The starting design is a 121-residue nanobody modelled against a patch of helices and loops on arsenate reductase. All structures and effects described here are computed predictions, and real binding may differ.

Target sequence: MDTIIIYHNPHCSKSRASLALLEENEVKPKIIYYLETPPEVAELKSLLQKLDMNIRDILRKSENEYEELGLDNDSLSDDILFDFVSKHPKLLQRPIVVRGDKAVIGRPPENVLSLLGD

Starting nanobody: EVQLVESGGGTVQPGGSLRLSCEVSGTISSINRMGWDRQAPGKQRELVATILSEGTKLYADSVKGRFAISRDKDKNTVYLEMNNLKPEDTAVYYCDVFVRLARTGRFTHSWGQGTQVTVSS

Modelled complex:
């Protein structure tokens, strides 16, 4: 039985809806409050591999910190960006839901249902 | 307008040390980050170290443990201590600041004219 993990922000409606969908399907996921316990760089790299995405794909460009830190800059390597996100977790797109080797972003929240089937 | 005055480059042997400095002035409402880019011949400019307004320091993997960034808030000056220098550190080093302009409230990047660092035996 693969444990489902949700990187959750309780103040985000999409994150709440994704968690509710999991609970309605009798899943009790492990909840990571990533704003309180930010993922370290190695964890971010693992999440991106499971999502099949690059670091810039999960940056919240609408977040004030994105503009204020000047992250739209070609001289910023992926290594630096991983550090930025780890230290500024508000930049991380959410929710991220993981089962085994797969992950989805719960936007729309219904994406999480793809993890429940075999 | 933003003015940057860089100093501290030069030629050293492998294993040597240099200290770069950059003084920032102008009509700025905030300095959101300060740092150093470098550009080796034929390569893209890359950020090697930066310090954020709240004091967080970030480094490129290639320089972690060897370079140390710091700032003097009173003088709006950023420093880069470069230790255990290697031939691959040879590049033009540019002071890199991201600021909010006082007149317009807009954010902008500014780079200095660059200072050459050469590591060779």
């Amino acid at each position: 039985m693969d444990t489902i993990i949700i990187y959750h922000n309780p103040h985000c409606s999409k994150s709440r809806a994704s968690l509710a969908l999991l609970e309605e399907n009798e899943v009790k996921p492990k909840i990571i409050y990533y704003l309180e316990t930010p993922p370290e760089v190695a964890e971010l790299k693992s999440l991106l591999q499971k999502l099949d995405m690059n670091i810039r794909d999960i940056l919240r460009k609408s977040e004030n910190e994105y503009e204020e830190l000047g992250l739209d800059n070609d001289s910023l390597s992926d290594d630096i960006l991983f550090d930025f996100v780890s230290k500024h977790p508000k930049l991380l797109q959410r929710p991220i839901v993981v089962r085994g080797d797969k992950a989805v972003i719960g936007r729309p929240p219904e994406n999480v249902l793809s993890l429940l089937g075999d | 307008e933003v003015q940057l005055v860089e100093s501290g480059g030069g030629t050293v042997q492998p294993g040597g040390s240099l200290r770069l400095s950059c003084e920032v002035s102008g009509t700025i409402s905030s300095i959101n980050r300060m740092g150093w880019d470098r550009q080796a011949p034929g390569k893209q400019r890359e950020l090697v170290a930066t310090i954020l307004s709240e004091g967080t320091k970030l480094y490129a993997d290639s320089v972690k443990g060897r370079f140390a960034i710091s700032r003097d808030k009173d003088k709006n000056t950023v420093y880069l201590e470069m230790n255990n220098l290697k031939p691959e550190d040879t590049a033009v080093y540019y002071c890199d600041v991201f600021v909010r302009l006082a007149r317009t409230g807009r954010f902008t990047h500014s780079w200095g004219q660059g200072t050459q660092v050469t590591v060779s035996s």

Residues are numbered sequentially along each chain, not by an antibody scheme. The nanobody's CDR1 (N32, R33) and CDR3 (F98, F107, H109) meet the target stretch from E67 to N73. In CDR2, L52, T56 and L58 rest against target L69, F84 and K87. The framework also takes part: L47 lies against target L76 and I80, K64 forms a salt bridge with target D83, and D61 sits near the like charge of target D79. Each new design is built on the best so far, called the baseline, and compared with it.

The first edit, H109I, replaces a CDR3 histidine that touches and hydrogen-bonds to target N73. The design is predicted to bind far worse. It has no reliable placement on the target, so its contacts are unknown, but a hydrocarbon side chain is probably a poor partner for the asparagine's polar amide.

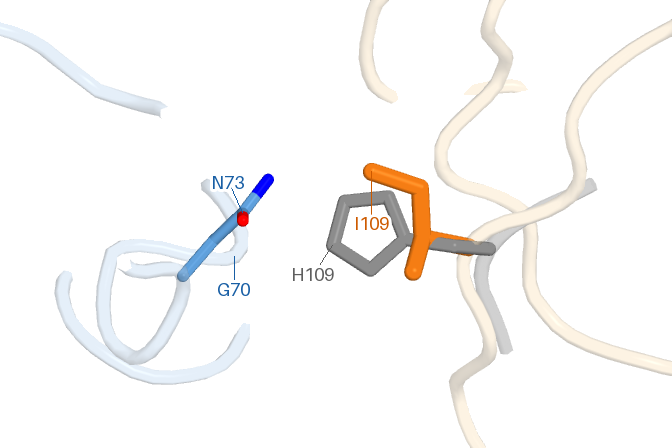
H109I beside target G70 and N73, with the old side chain gray, the new one orange and target residues blue. Here and below, any dashes link polar atoms that lie close in one sampled model; the text follows the consensus of the predictions, so the two can differ.

F98Y and F107L change two CDR3 rings, the first lying against target E68, L69 and G70, the second against target E67 and E68. The pair is predicted to be advantageous and becomes the baseline. Y98 hydrogen-bonds to target N73 and the G70 backbone, while L107 keeps the old packing. Binder N32 gains a hydrogen bond and R100 a salt bridge, both to target E68, although H109 loses its bond. Tyrosine's hydroxyl plausibly suits this polar loop, but either edit could be responsible.

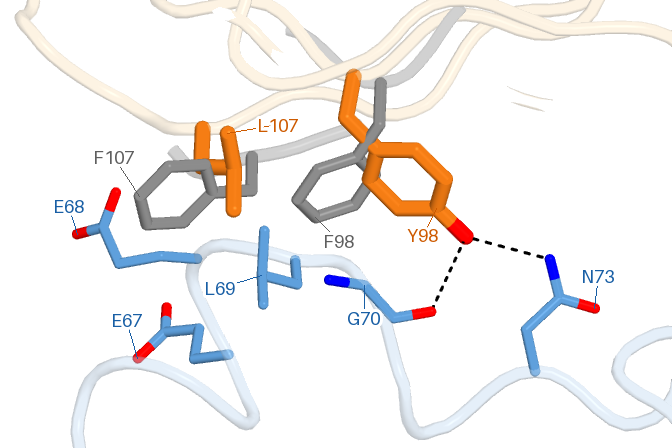
F98Y and F107L with target E67, E68, L69, G70 and N73.

Next come N32R, R33W and L107R. In CDR1, N32 hydrogen-bonds to target E68 and R33 to the backbone of target L69 and G70; L107 leans on target E67 and E68. This is a much poorer predicted binder, with no dependable pose. Adding arginines near glutamates may not make up for disturbing well-placed hydrogen bonds.

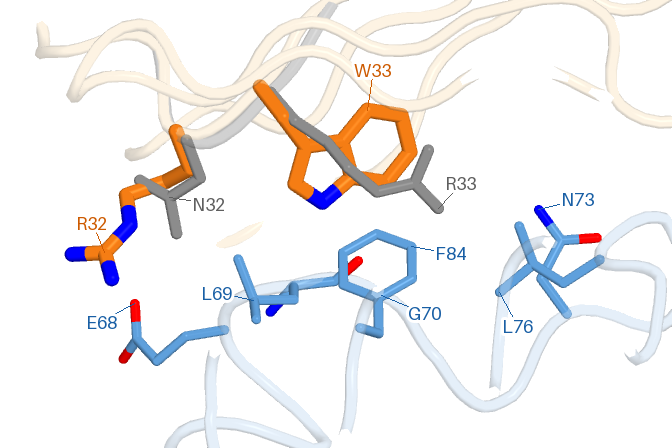
R33W and N32R overlaid on the earlier pose, with target E68, L69, G70, N73, L76 and F84.

Another design combines Y59F, Y98W and R100P. Y59 in CDR2 grazes target I80 and D83, Y98 bonds to target G70 and N73, and R100 pairs with target E68. The combination is predicted to be very damaging, and the complex becomes uncertain. Proline cannot keep the salt bridge and restricts the backbone, while tryptophan may crowd the target loop.

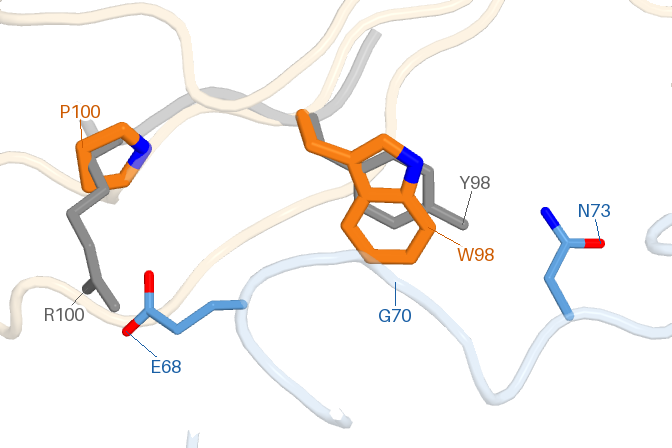
Y98W and R100P overlaid on the earlier pose, with target E68, G70 and N73.

L52F and L107M replace a CDR2 leucine touching target L69 and F84 and the CDR3 leucine beside target E67 and E68. Predicted binding is far worse, and no clear arrangement emerges. A rigid ring may be too bulky at 52, though the methionine's effect cannot be separated.

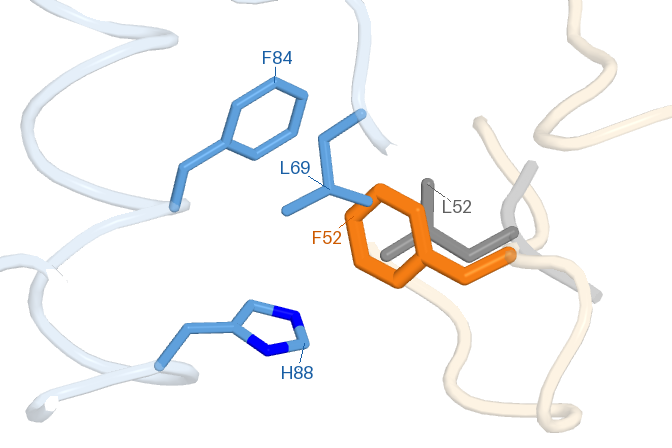
L52F with target L69, F84 and H88.

K57A, L58I and H109N come together. K57 has no steady partner, L58 rests on target D83, F84 and K87, and H109 now only brushes target N73. The design is predicted to bind better, so all three edits are carried forward. The A57 backbone hydrogen-bonds to target K87, I58 covers target I80, D83 and F84, and N109 bonds to target N73. Binder Y98 gives up that partner and gains a bond to the target E67 backbone. A closer fit of CDR2 along the helix may contribute, as may the polar amide at 109.

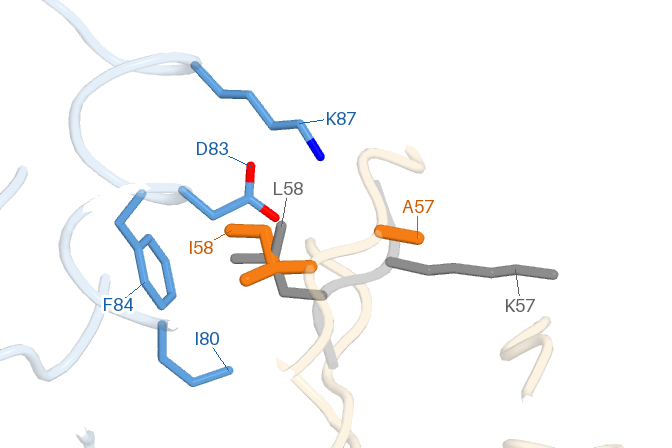
L58I and K57A with target I80, D83, F84 and K87.

L52T shortens a side chain that now reaches target L69, F84 and H88. The result is a better predicted binder and the new baseline. T52 touches only target L69, but its neighbors gain: T56 meets target H88, I58 meets target K87, and the Y59 backbone bonds to target D83. Hydrogen bonds from L47 to target S75 and from N109 to target N73 disappear, so neither seems essential. A smaller residue at 52 probably lets the rest of CDR2 settle against the helix.

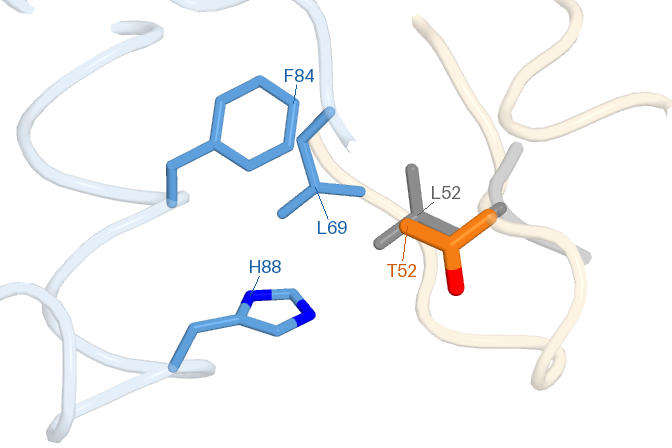
L52T with target L69, F84 and H88.

T56P, Y98D and L107T involve both CDR2 and CDR3. T56 contacts target K87 and H88, Y98 spans target E67 to G70, and L107 lies beside target E67 and E68. These edits are predicted to be highly damaging and leave the binding geometry unresolved. Aspartate would bring negative charge near two glutamates, one plausible cause among the three changes.

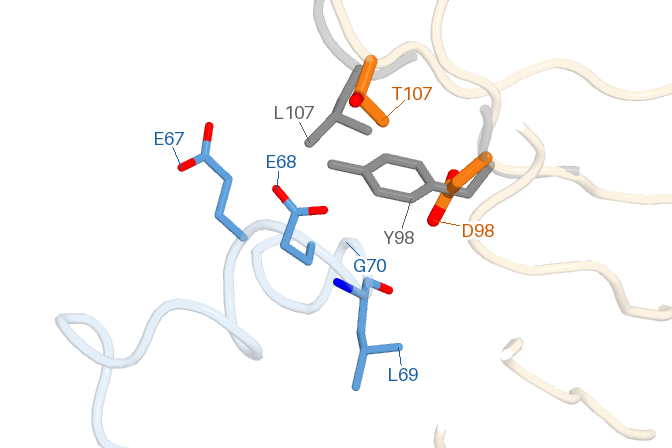
Y98D and L107T overlaid on the earlier pose, with target E67, E68, L69 and G70.

T56V and R100L put hydrocarbon side chains in place of the threonine at target K87 and H88 and the arginine paired with target E68. The nanobody is predicted to bind much worse and cannot be placed reliably. Since valine resembles threonine in shape, losing the salt bridge is a likely explanation, but the threonine hydroxyl could matter too.

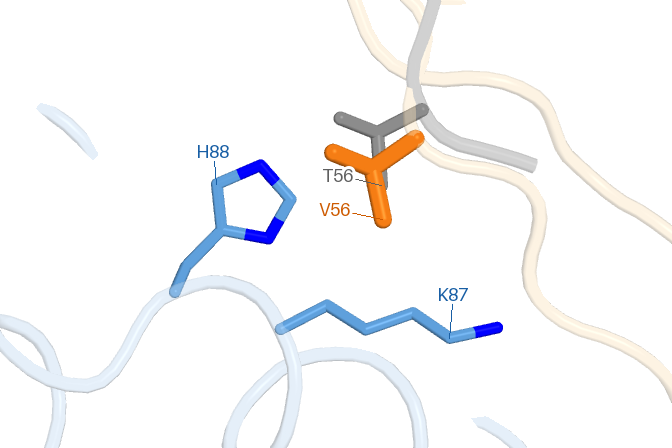
T56V overlaid on the earlier pose, with target K87 and H88.

Y59H and L107I alter the residue whose backbone bonds to target D83 and the leucine against target E67 and E68. This design is a poorer predicted binder. Both new residues make only glancing contact, the backbone bond is gone, and binder D61 loses a salt bridge that it makes with target K45 in the baseline. New contacts with target S75 and F84 suggest a shift in how the nanobody sits.

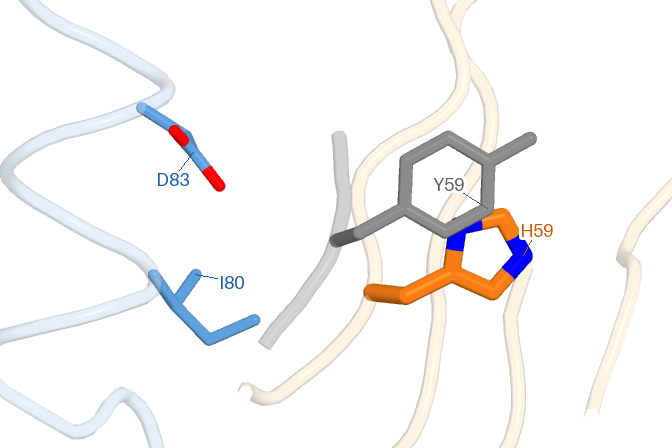
Y59H with target I80 and D83.

N32R, I58N and N109L span all three CDRs. N32 bonds to target E68, I58 covers target I80, D83, F84 and K87, and N109 lightly touches target N73. Binding is predicted to be far worse, without a trustworthy pose. Among other possible causes, a polar amide at 58 would be a poor match for the target's hydrophobic I80 and F84.

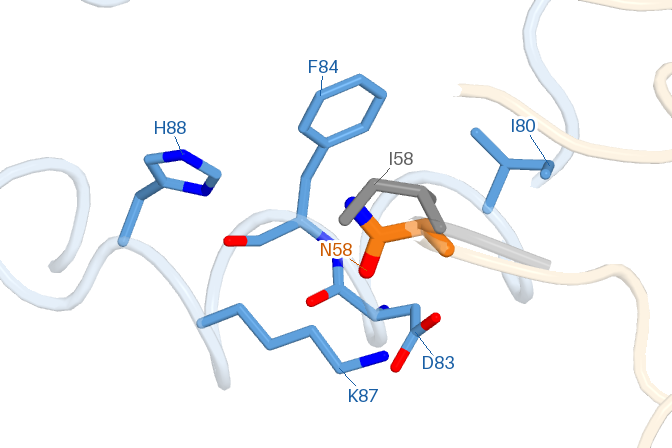
I58N overlaid on the earlier pose, with target I80, D83, F84, K87 and H88.

Y98H alone exchanges the ring that bonds to the target E67 backbone and lies over E68, L69 and G70. The edit is predicted to be damaging. H98 bonds to the backbones of both target E67 and G70 but no longer packs against E68, and binder T56, Y59 and A60 each lose a contact. An extra hydrogen bond apparently does not make up for the fit of the larger ring.

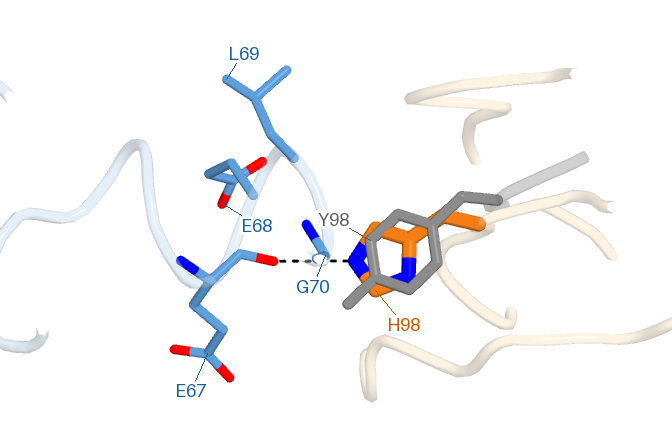
Y98H with target E67, E68, L69 and G70.

Y59H now appears by itself, at the position whose backbone bonds to target D83. The design is predicted to bind worse, so this edit carries a cost even without L107I. H59 only skims target I80 and D83, while binder A60 loses its contact with target I80 and D61 its bridge to target K45. A side chain can seemingly matter by positioning the backbone around it.

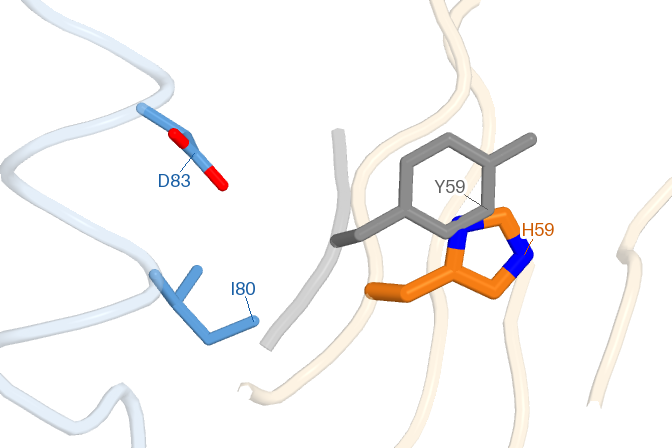
Y59H beside target I80 and D83.

N32K and T52A replace the asparagine bonded to both backbone and side chain of target E68 and the threonine touching target L69. They yield a far poorer predicted binder. K32 trades those hydrogen bonds for a salt bridge, A52 has no stable contact, and binder T56, Y59 and A60 lose contacts too. Alanine may be too small here, or lysine may anchor CDR1 less precisely.

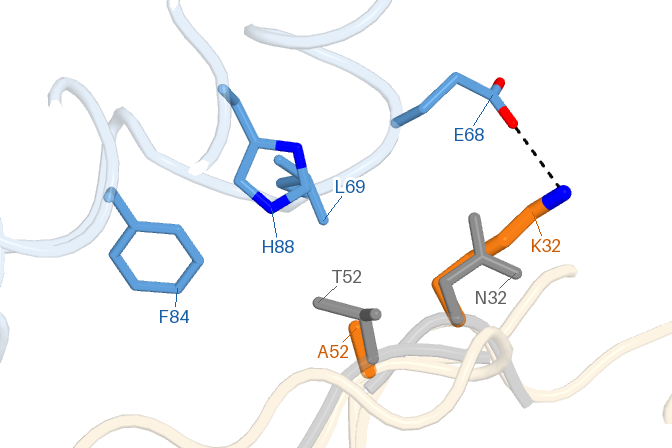
N32K and T52A with target E68, L69, F84 and H88.

T50S, Y98R and L107V change a CDR2 threonine against target F84 and two CDR3 residues along target E67 to G70. Together they are predicted to be very damaging. S50 and V107 hardly reach the target, and R98 keeps the bond to the target E67 backbone but loses the packing against E68. Thinner packing on both sides of the site is the likely cost.

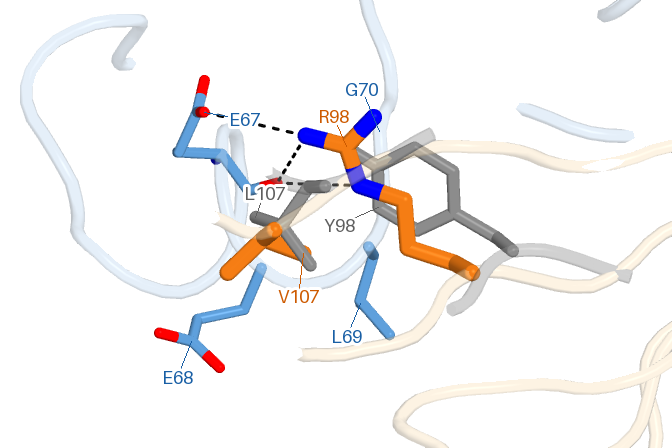
Y98R and L107V with target E67, E68, L69 and G70.

I58V, Y59T and R100D affect the packing around target F84, the backbone bond to target D83 and the salt bridge to target E68, respectively. The design is predicted to bind much worse, and its position is uncertain. Reversing the charge at 100 probably turns attraction into repulsion, and the smaller CDR2 residues may add to the loss.

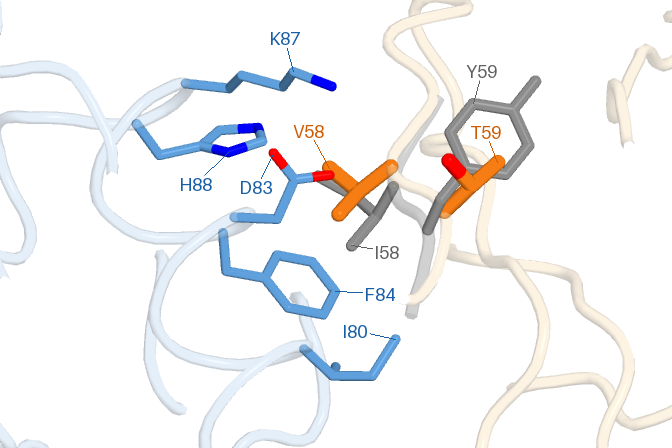
I58V and Y59T overlaid on the earlier pose, with target I80, D83, F84, K87 and H88.

A57Y, Y59K and N109L replace two residues whose backbones bond to target K87 and D83, and one that brushes target N73. This is a much poorer predicted binder. All three positions keep their contacts, so these do not explain the drop. Nearby, binder I58 loses target K87 and K64 loses its salt bridge to target D83, which may account for part of it.

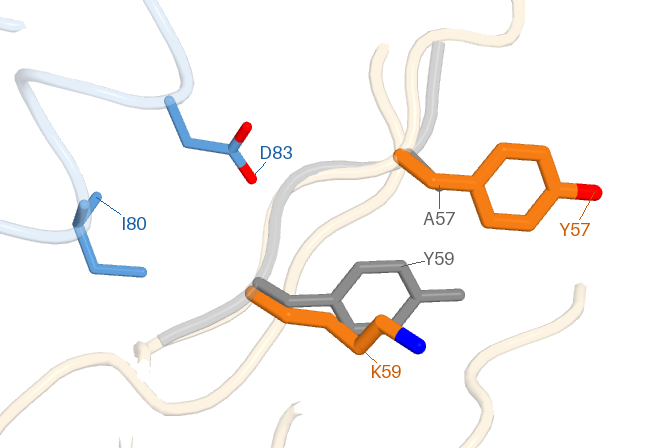
A57Y and Y59K with target I80 and D83.

Y59F and Y98H exchange the tyrosines at target D83 and along target E67 to G70. The pair is predicted to be strongly damaging. H98 makes the same contacts as it does alone, F59 lacks the backbone bond, and binder D61 loses its bridge to target K45. The drop exceeds that of Y98H alone, suggesting that the hydroxyl of Y59 helps, at least in this setting.

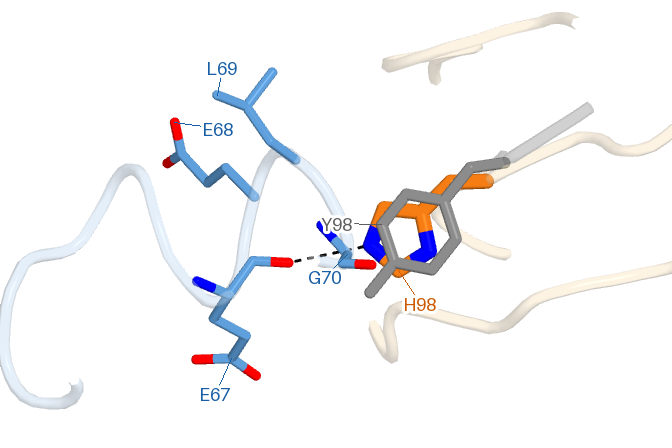
Y98H beside target E67, E68, L69 and G70.

T50W puts tryptophan where threonine rests against target F84. The design is predicted to bind far worse, with no convincing pose. There is probably no room for a double ring at this spot.

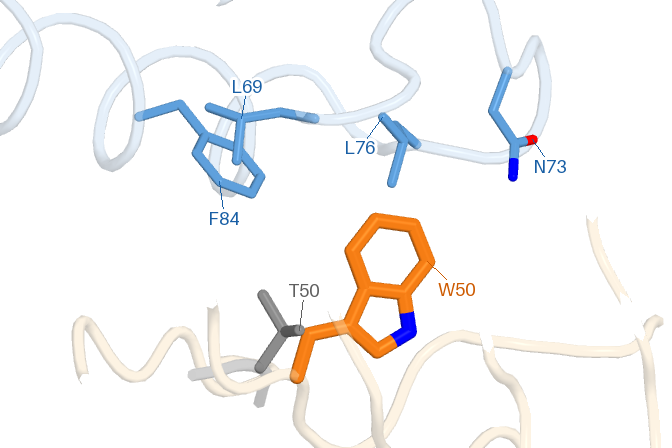
T50W with target L69, N73, L76 and F84.

The best design overall is the baseline reached with L52T. It carries L52T, K57A, L58I, F98Y, F107L and H109N, and is predicted to bind far better than the start, with a confidently modelled interface.

Final nanobody: EVQLVESGGGTVQPGGSLRLSCEVSGTISSINRMGWDRQAPGKQRELVATITSEGTAIYADSVKGRFAISRDKDKNTVYLEMNNLKPEDTAVYYCDVYVRLARTGRLTNSWGQGTQVTVSS

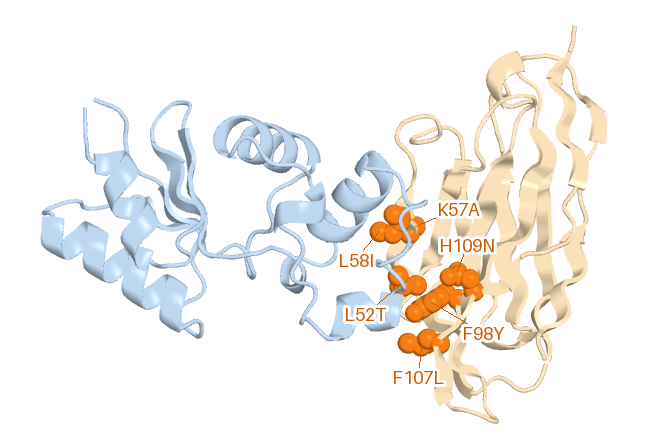
The final complex, with the target pale blue, the binder pale orange and side chains that differ from the start as orange spheres.

The predictions favor a binder that fits two neighboring surfaces. Along the target's acidic E67 to G70 stretch, they favor hydrogen bonds from N32 and R33, tyrosine at 98, a positive charge at 100 and leucine at 107, with a polar residue at 109 near target N73. Along target D79 to H88, they favor compact threonines at 50, 52 and 56, hydrophobic isoleucine at 58, and A57 and Y59 making backbone hydrogen bonds, supported by framework salt bridges from D61 and K64.

Single edits support the preferences at 50, 52, 59, 98 and 109; the others rest on combined edits or modelled contacts. The predictions argue against bulky rings at 50 or 52, acidic residues facing target E67 and E68, hydrocarbon side chains at 109, and trimming packing residues until they no longer reach the target.